# Reading the interface between a minibinder and a barstar domain protein

The target is an Actinomycetes protein containing a barstar (barnase inhibitor) domain. Its binding site spans helices, strands and loops, mixing acidic side chains, hydrophobic patches and exposed backbone.

Target sequence: MSYDLAVWEGQRPTDNRSAGRVFEDLYDRFLDDDDAVHPPTERISAFVGALLNRWRDATEDVEEASPWAAGPLICGAGGPLVYLPLRWDRAEEASAYVADLADSMGLVCFDVQENGLRP

Starting two-helix minibinder: SVKKLLEIFIRELEDMREEIEDIIDSVDNGDEKELVAKKIHVAYIKLKRLARHFKHILKAAQQ

Computed backbone of the complex, before any changes:
């Protein structure tokens, strides 16, 4: 099983319940719409690039050293949102790194497993 | 390569199988309905991700 995070560009929700509603709205609008192409924003693209500087994309991870449970990571991005599945056995380390990087870039990080904001 | 993409997708399918097994165990253990419902919702989101990923693989295979 995977440990999933979502990261998005926008105003930080005030609590975990509202964050969950924002997450589902963004997912439905930007990732679940078969009829539209939603290129990631410049900031989301830069964020994905920074993650791949830390750990290689799954498609290039011959030795399985990266924490990504899916790839290419950019395929999980649409508009202001990227959805990030992490390998379960790497989730503690990788989720902390993802959350810290998102915060440093002014992005919202949401923990899909715990249904809550990170941090 | 398309082969590498399919290998990753197979791993994602195995992850989804484990997700479903965890839900079945949760039901069998008598876990609260709210916890079970949360697990089902997460699994549904992950299934939508798999469908999206497979569409990308199909597109790559047609090139």
């Amino acid at each position: 099983m995977s440990y999933d995070l979502a990261v998005w560009e926008g105003q930080r929700p005030t609590d975990n319940r509202s964050a969950g509603r924002v997450f589902e709205d963004l997912y439905d609008r930007f990732l679940d719409d078969d009829d539209a192409v939603h290129p990631p924003t410049e900031r989301i693209s830069a964020f994905v690039g920074a993650l791949l500087n830390r750990w290689r994309d799954a498609t290039e991870d011959v030795e399985e050293a990266s924490p990504w449970a899916a790839g290419p990571l950019i395929c999980g991005a649409g508009g202001p949102l990227v959805y990030l599945p992490l390998r379960w056995d790497r989730a503690e380390e990788a989720s902390a790194y993802v959350a810290d990087l998102a915060d440093s870039m002014g992005l919202v990080c949401f923990d899909v497993q715990e249904n809550g904001l990170r941090p | 390569s398309v082969k590498k993409l399919l290998e990753i997708f197979i791993r994602e399918l195995e992850d989804m199988r484990e997700e479903i097994e965890d839900i079945i165990d949760s039901v069998d253990n008598g876990d609260e309905k709210e916890l079970v419902a949360k697990k089902i919702h997460v699994a549904y989101i992950k299934l939508k991700r798999l469908a999206r990923h497979f569409k990308h693989i199909l597109k790559a295979a047609q090139q």

All structures and binding effects described here are computed predictions, not measurements. Each step modifies the running best and is compared with it.

## Step 1: A51E

Problem: Binder Ala51, on helix 2, makes no steady target contact. Would you tag A51E as better, worse or a tie?

Solution: A predicted tie. Glu51 also makes no lasting contact, which probably explains the indifference, although binder Arg11 gains a salt bridge to target Glu64. The starting design stays.

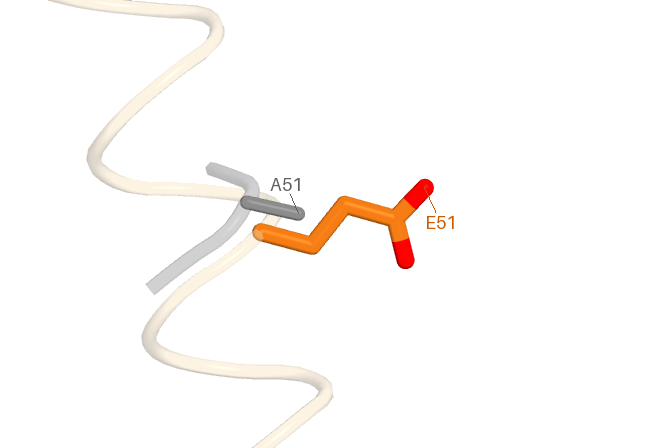
A51E, with the old side chain gray and the new one orange; target residues, blue in close-ups, are too distant to appear here. Only one of the repeated predictions is pictured each time, with dashes for its possible hydrogen bonds; the text counts only contacts that most of the models share.

## Step 2: K38R

Problem: Binder Lys38, on helix 2, hydrogen-bonds to the target's Gln113 backbone and rests against Glu114. Does K38R make the binder stick better?

Solution: Yes, predicted binding improves, and K38R is kept. Arg38 retains the hydrogen bond but loses the packing. Arginine offers more hydrogen-bonding geometries, though the contacts do not explain the gain.

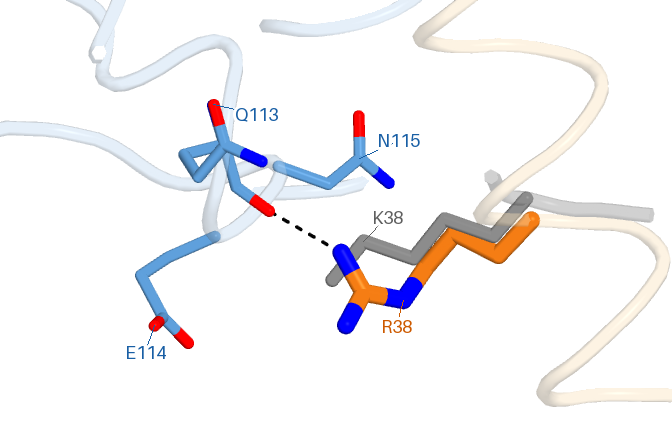
K38R beside target Gln113, Glu114 and Asn115.

## Step 3: E12W

Problem: Binder Glu12, on helix 1, lies against target Ala70. Does E12W disrupt association?

Solution: Yes, modelled association suffers badly. Trp12 finds no stable contact, and binder Ile8 loses target Ala70, although binder His53 gains packing with target Gly71 and Cys75. The indole may be too bulky for this loop. Glu12 stays.

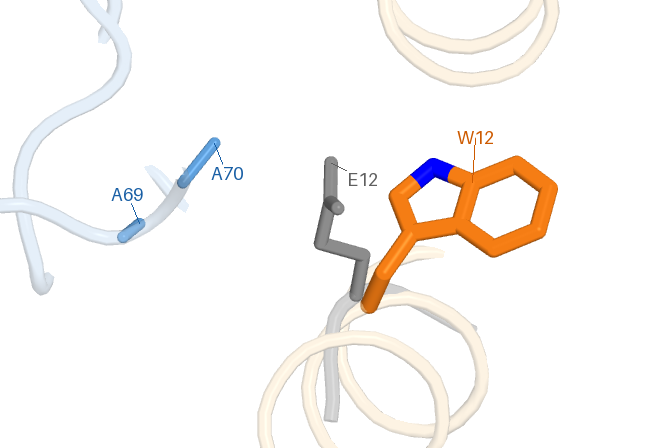
E12W with target Ala69 and Ala70.

## Step 4: H56Q

Problem: Binder His56, on helix 2, touches target Cys75. What affinity change is expected from H56Q?

Solution: None to speak of is predicted. Gln56 keeps that contact and adds a hydrogen bond to the Cys75 backbone, while binder Leu5 meets target Pro72. These gains may simply offset losing the ring. His56 stays.

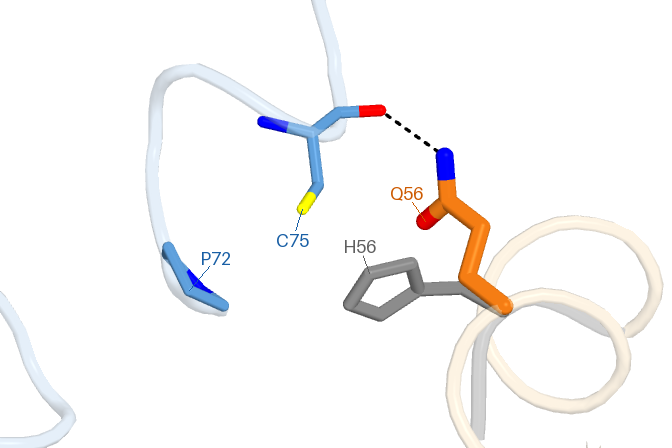
H56Q with target Pro72 and Cys75.

## Step 5: D15K/E18K/K46V

Problem: On binder helix 1, Asp15 and Glu18 hydrogen-bond to the backbone of target Met1. On helix 2, Lys46 bonds to target Ser2 and Gln113 and touches Asp4. Is D15K/E18K/K46V better, worse or a tie?

Solution: Far worse in the prediction, and it is dropped. The complex cannot be modelled reliably, so there are no new contacts to interpret. Reversing two charges near the target's amino terminus may hurt, but no substitution can be blamed individually.

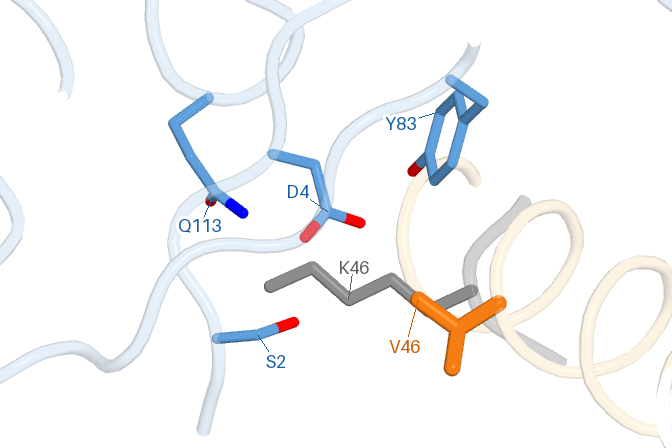
K46V with target Ser2, Asp4, Tyr83 and Gln113.

## Step 6: E19S/D22F/K46W

Problem: Binder Glu19 and Asp22, on helix 1, touch target Met1, while binder Lys46 reaches target Ser2, Asp4 and Gln113. Does E19S/D22F/K46W improve binding?

Solution: No, predicted binding is much weaker. Phe22 still meets target Met1, but Ser19 and Trp46 only graze the target, and binder His53 loses its bond to target Gly71. Lost polar contacts may contribute. None of the three is kept.

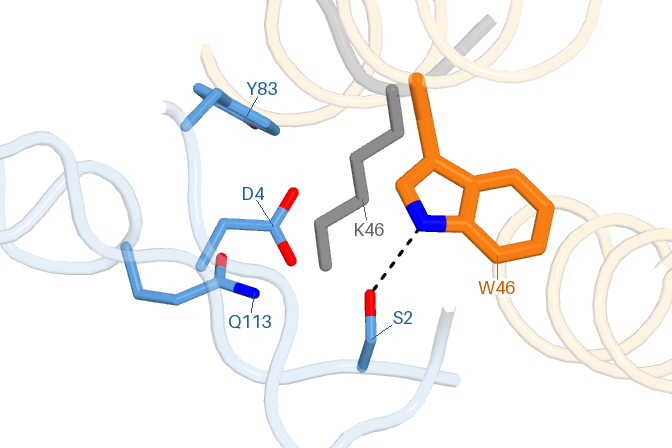
K46W with target Ser2, Asp4, Tyr83 and Gln113.

## Step 7: I8L

Problem: Binder Ile8, on helix 1, nestles against target Ala58, Thr59 and Ala70. Does I8L disrupt association?

Solution: No, computed association is essentially unaffected. Leu8 loses Ala70 but holds the other two, suggesting that either aliphatic shape serves. Ile8 stays.

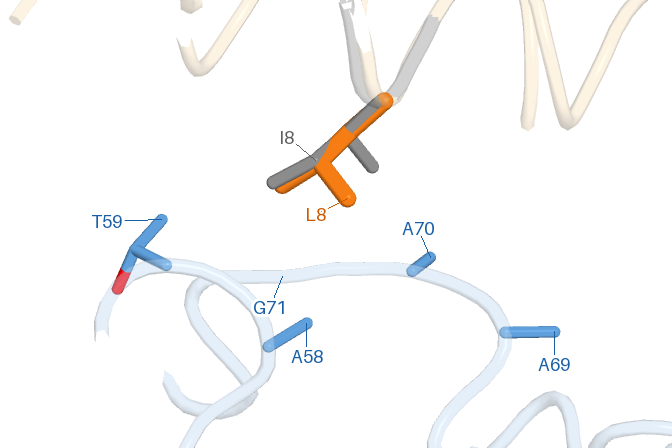
I8L with target Ala58, Thr59 and Ala70.

## Step 8: L5H

Problem: Binder Leu5, on helix 1, only brushes target Thr59, Gly71 and Pro72. What is the expected affinity change for L5H?

Solution: A predicted decrease. His5 sits more firmly against target Thr59 and Pro72, but binder Lys46 loses its bond to target Gln113. Partly burying a polar ring without a hydrogen-bond partner may cost more than the packing returns. Leu5 stays.

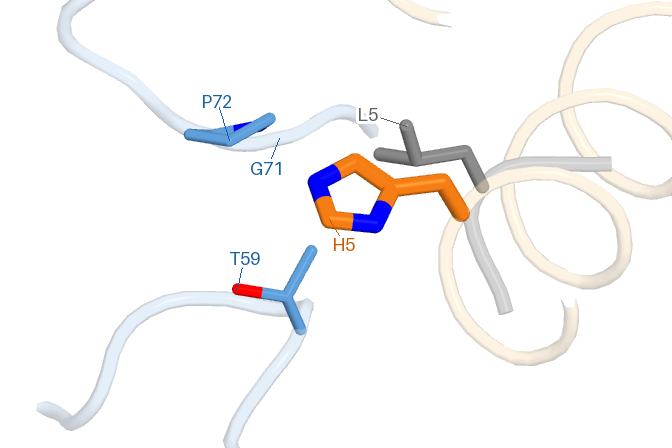
L5H with target Thr59, Gly71 and Pro72.

## Step 9: K46T

Problem: Binder Lys46 hydrogen-bonds to the target's Ser2 backbone and Gln113, and touches Asp4. How would you tag K46T: better, worse or tie?

Solution: A computed tie. Thr46 scarcely reaches target Asp4, and binder Arg49 loses its bond to target Tyr27, while binder Leu5 gains target Pro72. The lysine's bonds thus appear dispensable, perhaps because water competes for them. The running best is unchanged.

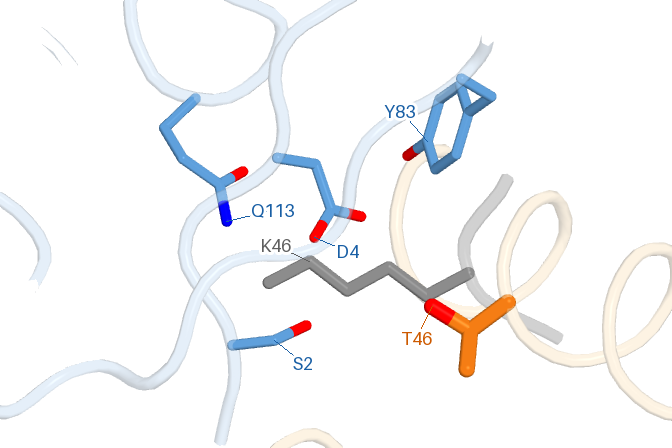
K46T with target Ser2, Asp4, Tyr83 and Gln113.

## Step 10: E12Q/F54L/L58K

Problem: Binder Glu12 touches target Ala70, whereas Phe54 and Leu58, on binder helix 2, have no steady target contact. Does E12Q/F54L/L58K make the binder stick better?

Solution: Yes, predicted binding improves, and all three carry forward. Gln12 still touches Ala70, and Leu54 and Lys58 remain off the interface. Binder Arg52 gains a hydrogen bond to the target's Ala77 backbone, and binder His53 settles against target Gly71 and Cys75. Helix 2 may be seated better, but this step cannot apportion the credit.

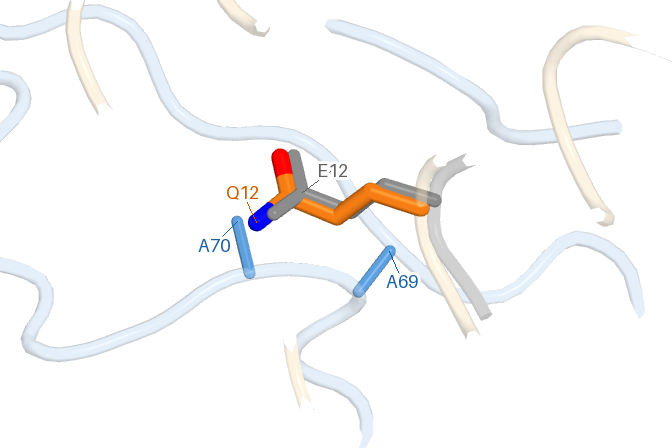
E12Q with target Ala69 and Ala70.

## Step 11: H56Q

Problem: Binder His56 now touches both Pro72 and Cys75 of the target. Does H56Q disrupt association in this setting?

Solution: Yes, the predicted disruption is large. Gln56 again bonds to the Cys75 backbone, but misses Pro72. Packing also disappears between binder His53 and target Gly71 and Cys75, and between binder Lys48 and target Asp32. The ring seems to support the newer arrangement, so a once neutral substitution can become costly. His56 stays.

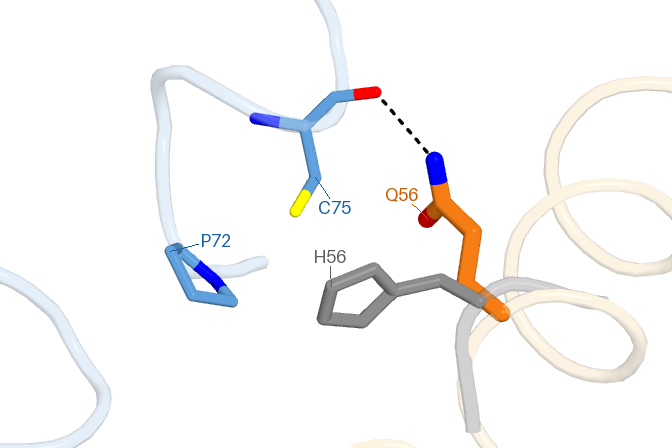
H56Q beside target Pro72 and Cys75.

## Step 12: R49L

Problem: Binder Arg49, on helix 2, forms a salt bridge with target Asp4, hydrogen-bonds to Ser2 and Tyr27, and lies over Tyr83 and Pro85. What affinity change is expected from R49L?

Solution: A predicted increase, and R49L is kept. Leu49 gives up Asp4 and Ser2 but retains the packing and its own backbone's bond to Tyr27. Binder His41, Val42 and Ile45 gain contacts with target Glu24, Val112 and Tyr27, respectively. Leucine probably covers the Tyr83 and Pro85 rings without the cost of partly burying a charge.

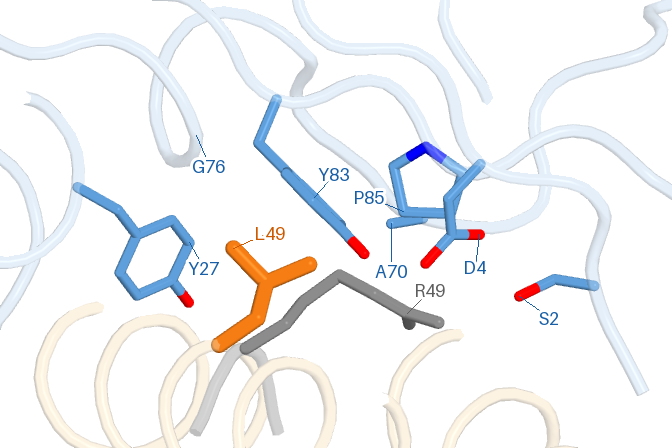
R49L with target Ser2, Asp4, Tyr27, Tyr83 and Pro85.

## Step 13: E18I/R38H/K46H

Problem: Binder Glu18 hydrogen-bonds to target Met1, binder Arg38 now to target Val112 and Asn115, and binder Lys46 to target Ser2. Is E18I/R38H/K46H better, worse or a tie?

Solution: Worse in the prediction, so it is dropped. Ile18 hardly reaches Met1, His38 keeps only the Val112 bond, and His46 trades Ser2 for target Asp4 and Tyr83. The lost hydrogen bonds may outweigh the gains, though the three effects cannot be separated.

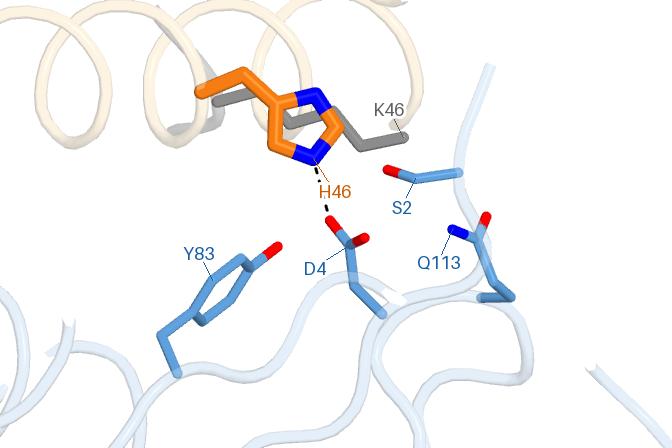
K46H with target Ser2, Asp4, Tyr83 and Gln113.

## Step 14: Q12T

Problem: Binder Gln12 rests against target Ala70. Does Q12T make the binder stick better?

Solution: No, modelled binding weakens. Thr12 only skims target Ala69 and Ala70. It is probably too short, and its branched side chain is less suited to a helix. Gln12 stays.

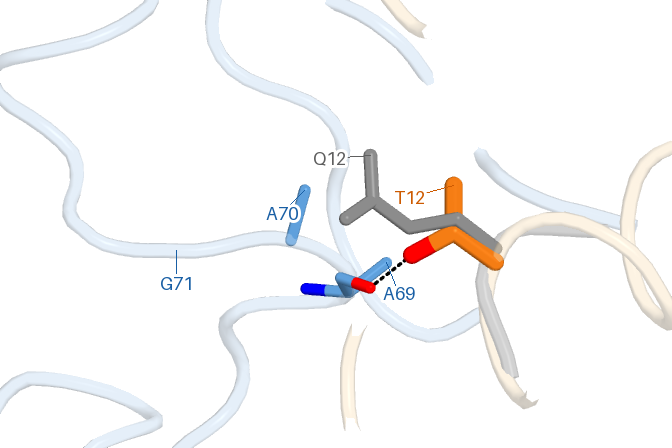
Q12T with target Ala69, Ala70 and Gly71.

## Step 15: Q12E

Problem: Q12E returns binder Gln12, which touches target Ala70, to the original glutamate. Does it disrupt association?

Solution: Yes, predicted association weakens. Glu12 keeps Ala70, but binder His53 loses its bond and packing with target Gly71. A neutral amide likely suits this loop's backbone better than a negative charge. The reversal suggests that E12Q contributes to the gain in step 10. Gln12 stays.

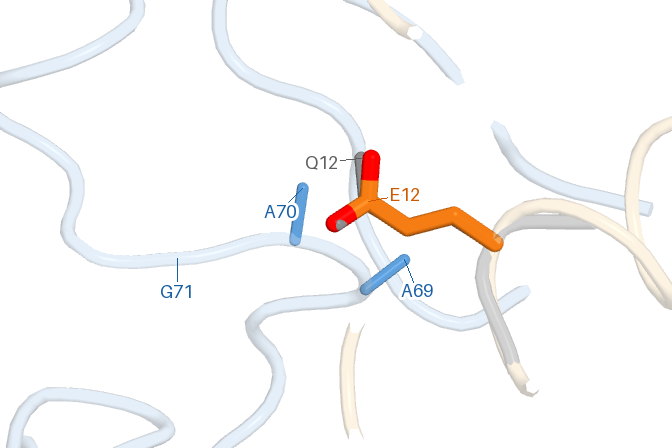
Q12E with target Ala69, Ala70 and Gly71.

## Step 16: K4Y/D15L/R52M

Problem: On binder helix 1, Lys4 touches target Thr59 and Asp15 bonds to target Met1. On helix 2, Arg52 hydrogen-bonds to the target backbone at Leu31, Cys75 and Ala77. What affinity change is expected from K4Y/D15L/R52M?

Solution: A large predicted decrease, and the set is dropped. Tyr4 adds a bond to the target's Ala58 backbone. Leu15 touches target Met1 and Ala69, and Met52 touches target Leu31, but neither retains the old hydrogen bonds, a plausible source of the loss.

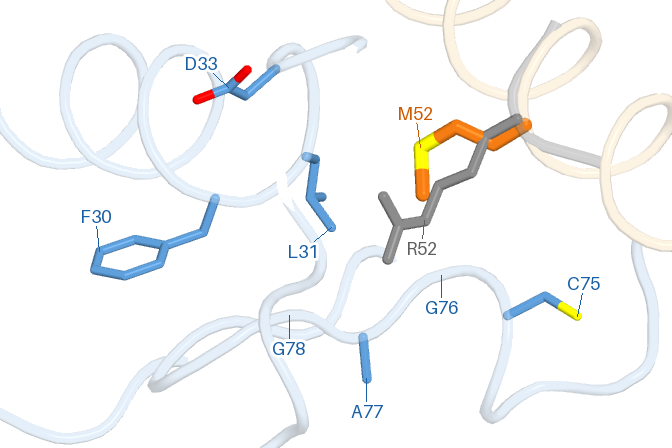
R52M with target Leu31, Cys75 and Ala77.

## Step 17: R52M

Problem: Binder Arg52 lies against target Leu31 and Cys75 while bonding to their backbone and that of Ala77. Is R52M alone better, worse or a tie?

Solution: Worse, as computed. Met52 touches target Leu31 and Gly76 but cannot donate hydrogen bonds to backbone carbonyls, which likely explains the decline. The larger loss in step 16 suggests further harm from K4Y, D15L or both. Arg52 stays.

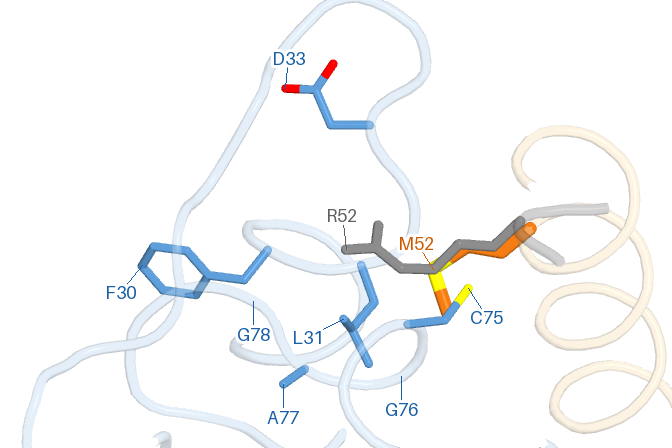
R52M with target Leu31, Cys75, Gly76 and Ala77.

## The final design and what the target wants

The overall best carries E12Q/K38R/R49L/F54L/L58K. It is predicted to bind far better than the start, with a confidently modelled interface.

Final sequence: SVKKLLEIFIRQLEDMREEIEDIIDSVDNGDEKELVARKIHVAYIKLKLLARHLKHIKKAAQQ

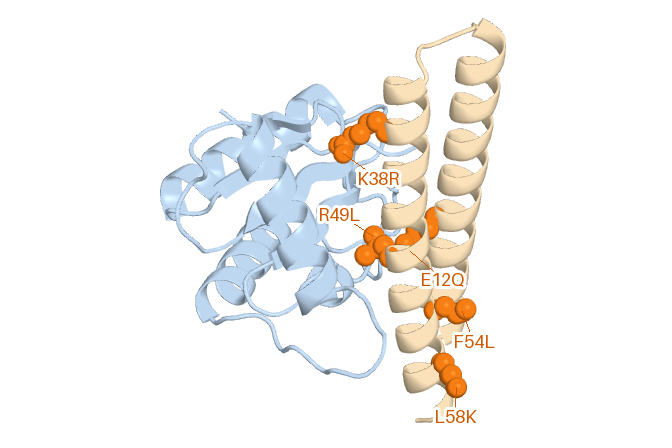
The final complex, with the target pale blue, the binder pale orange and side chains that differ from the start as orange spheres.

On binder helix 2, the predictions favor leucine at 49 over target Tyr83 and Pro85, arginine at 52 to bond with exposed target backbone, arginine at 38, and histidine at 56 against target Pro72 and Cys75. Binder His41, Ile45, Lys48 and His53 also carry contacts, though no substitution tests them. Position 46 tolerates threonine in the one setting tried.

On binder helix 1, they favor neutral glutamine at 12, either isoleucine or leucine at 8, and leucine over histidine at 5. Keeping the acids at 15 and 18 near target Met1 looks prudent, although the evidence comes only from combined substitutions.

The predictions argue against bulky, short or acidic side chains at 12, and against removing the hydrogen-bond donors at 52. They also caution against protecting a salt bridge, such as that of binder Arg49, where a hydrophobic side chain may fit better.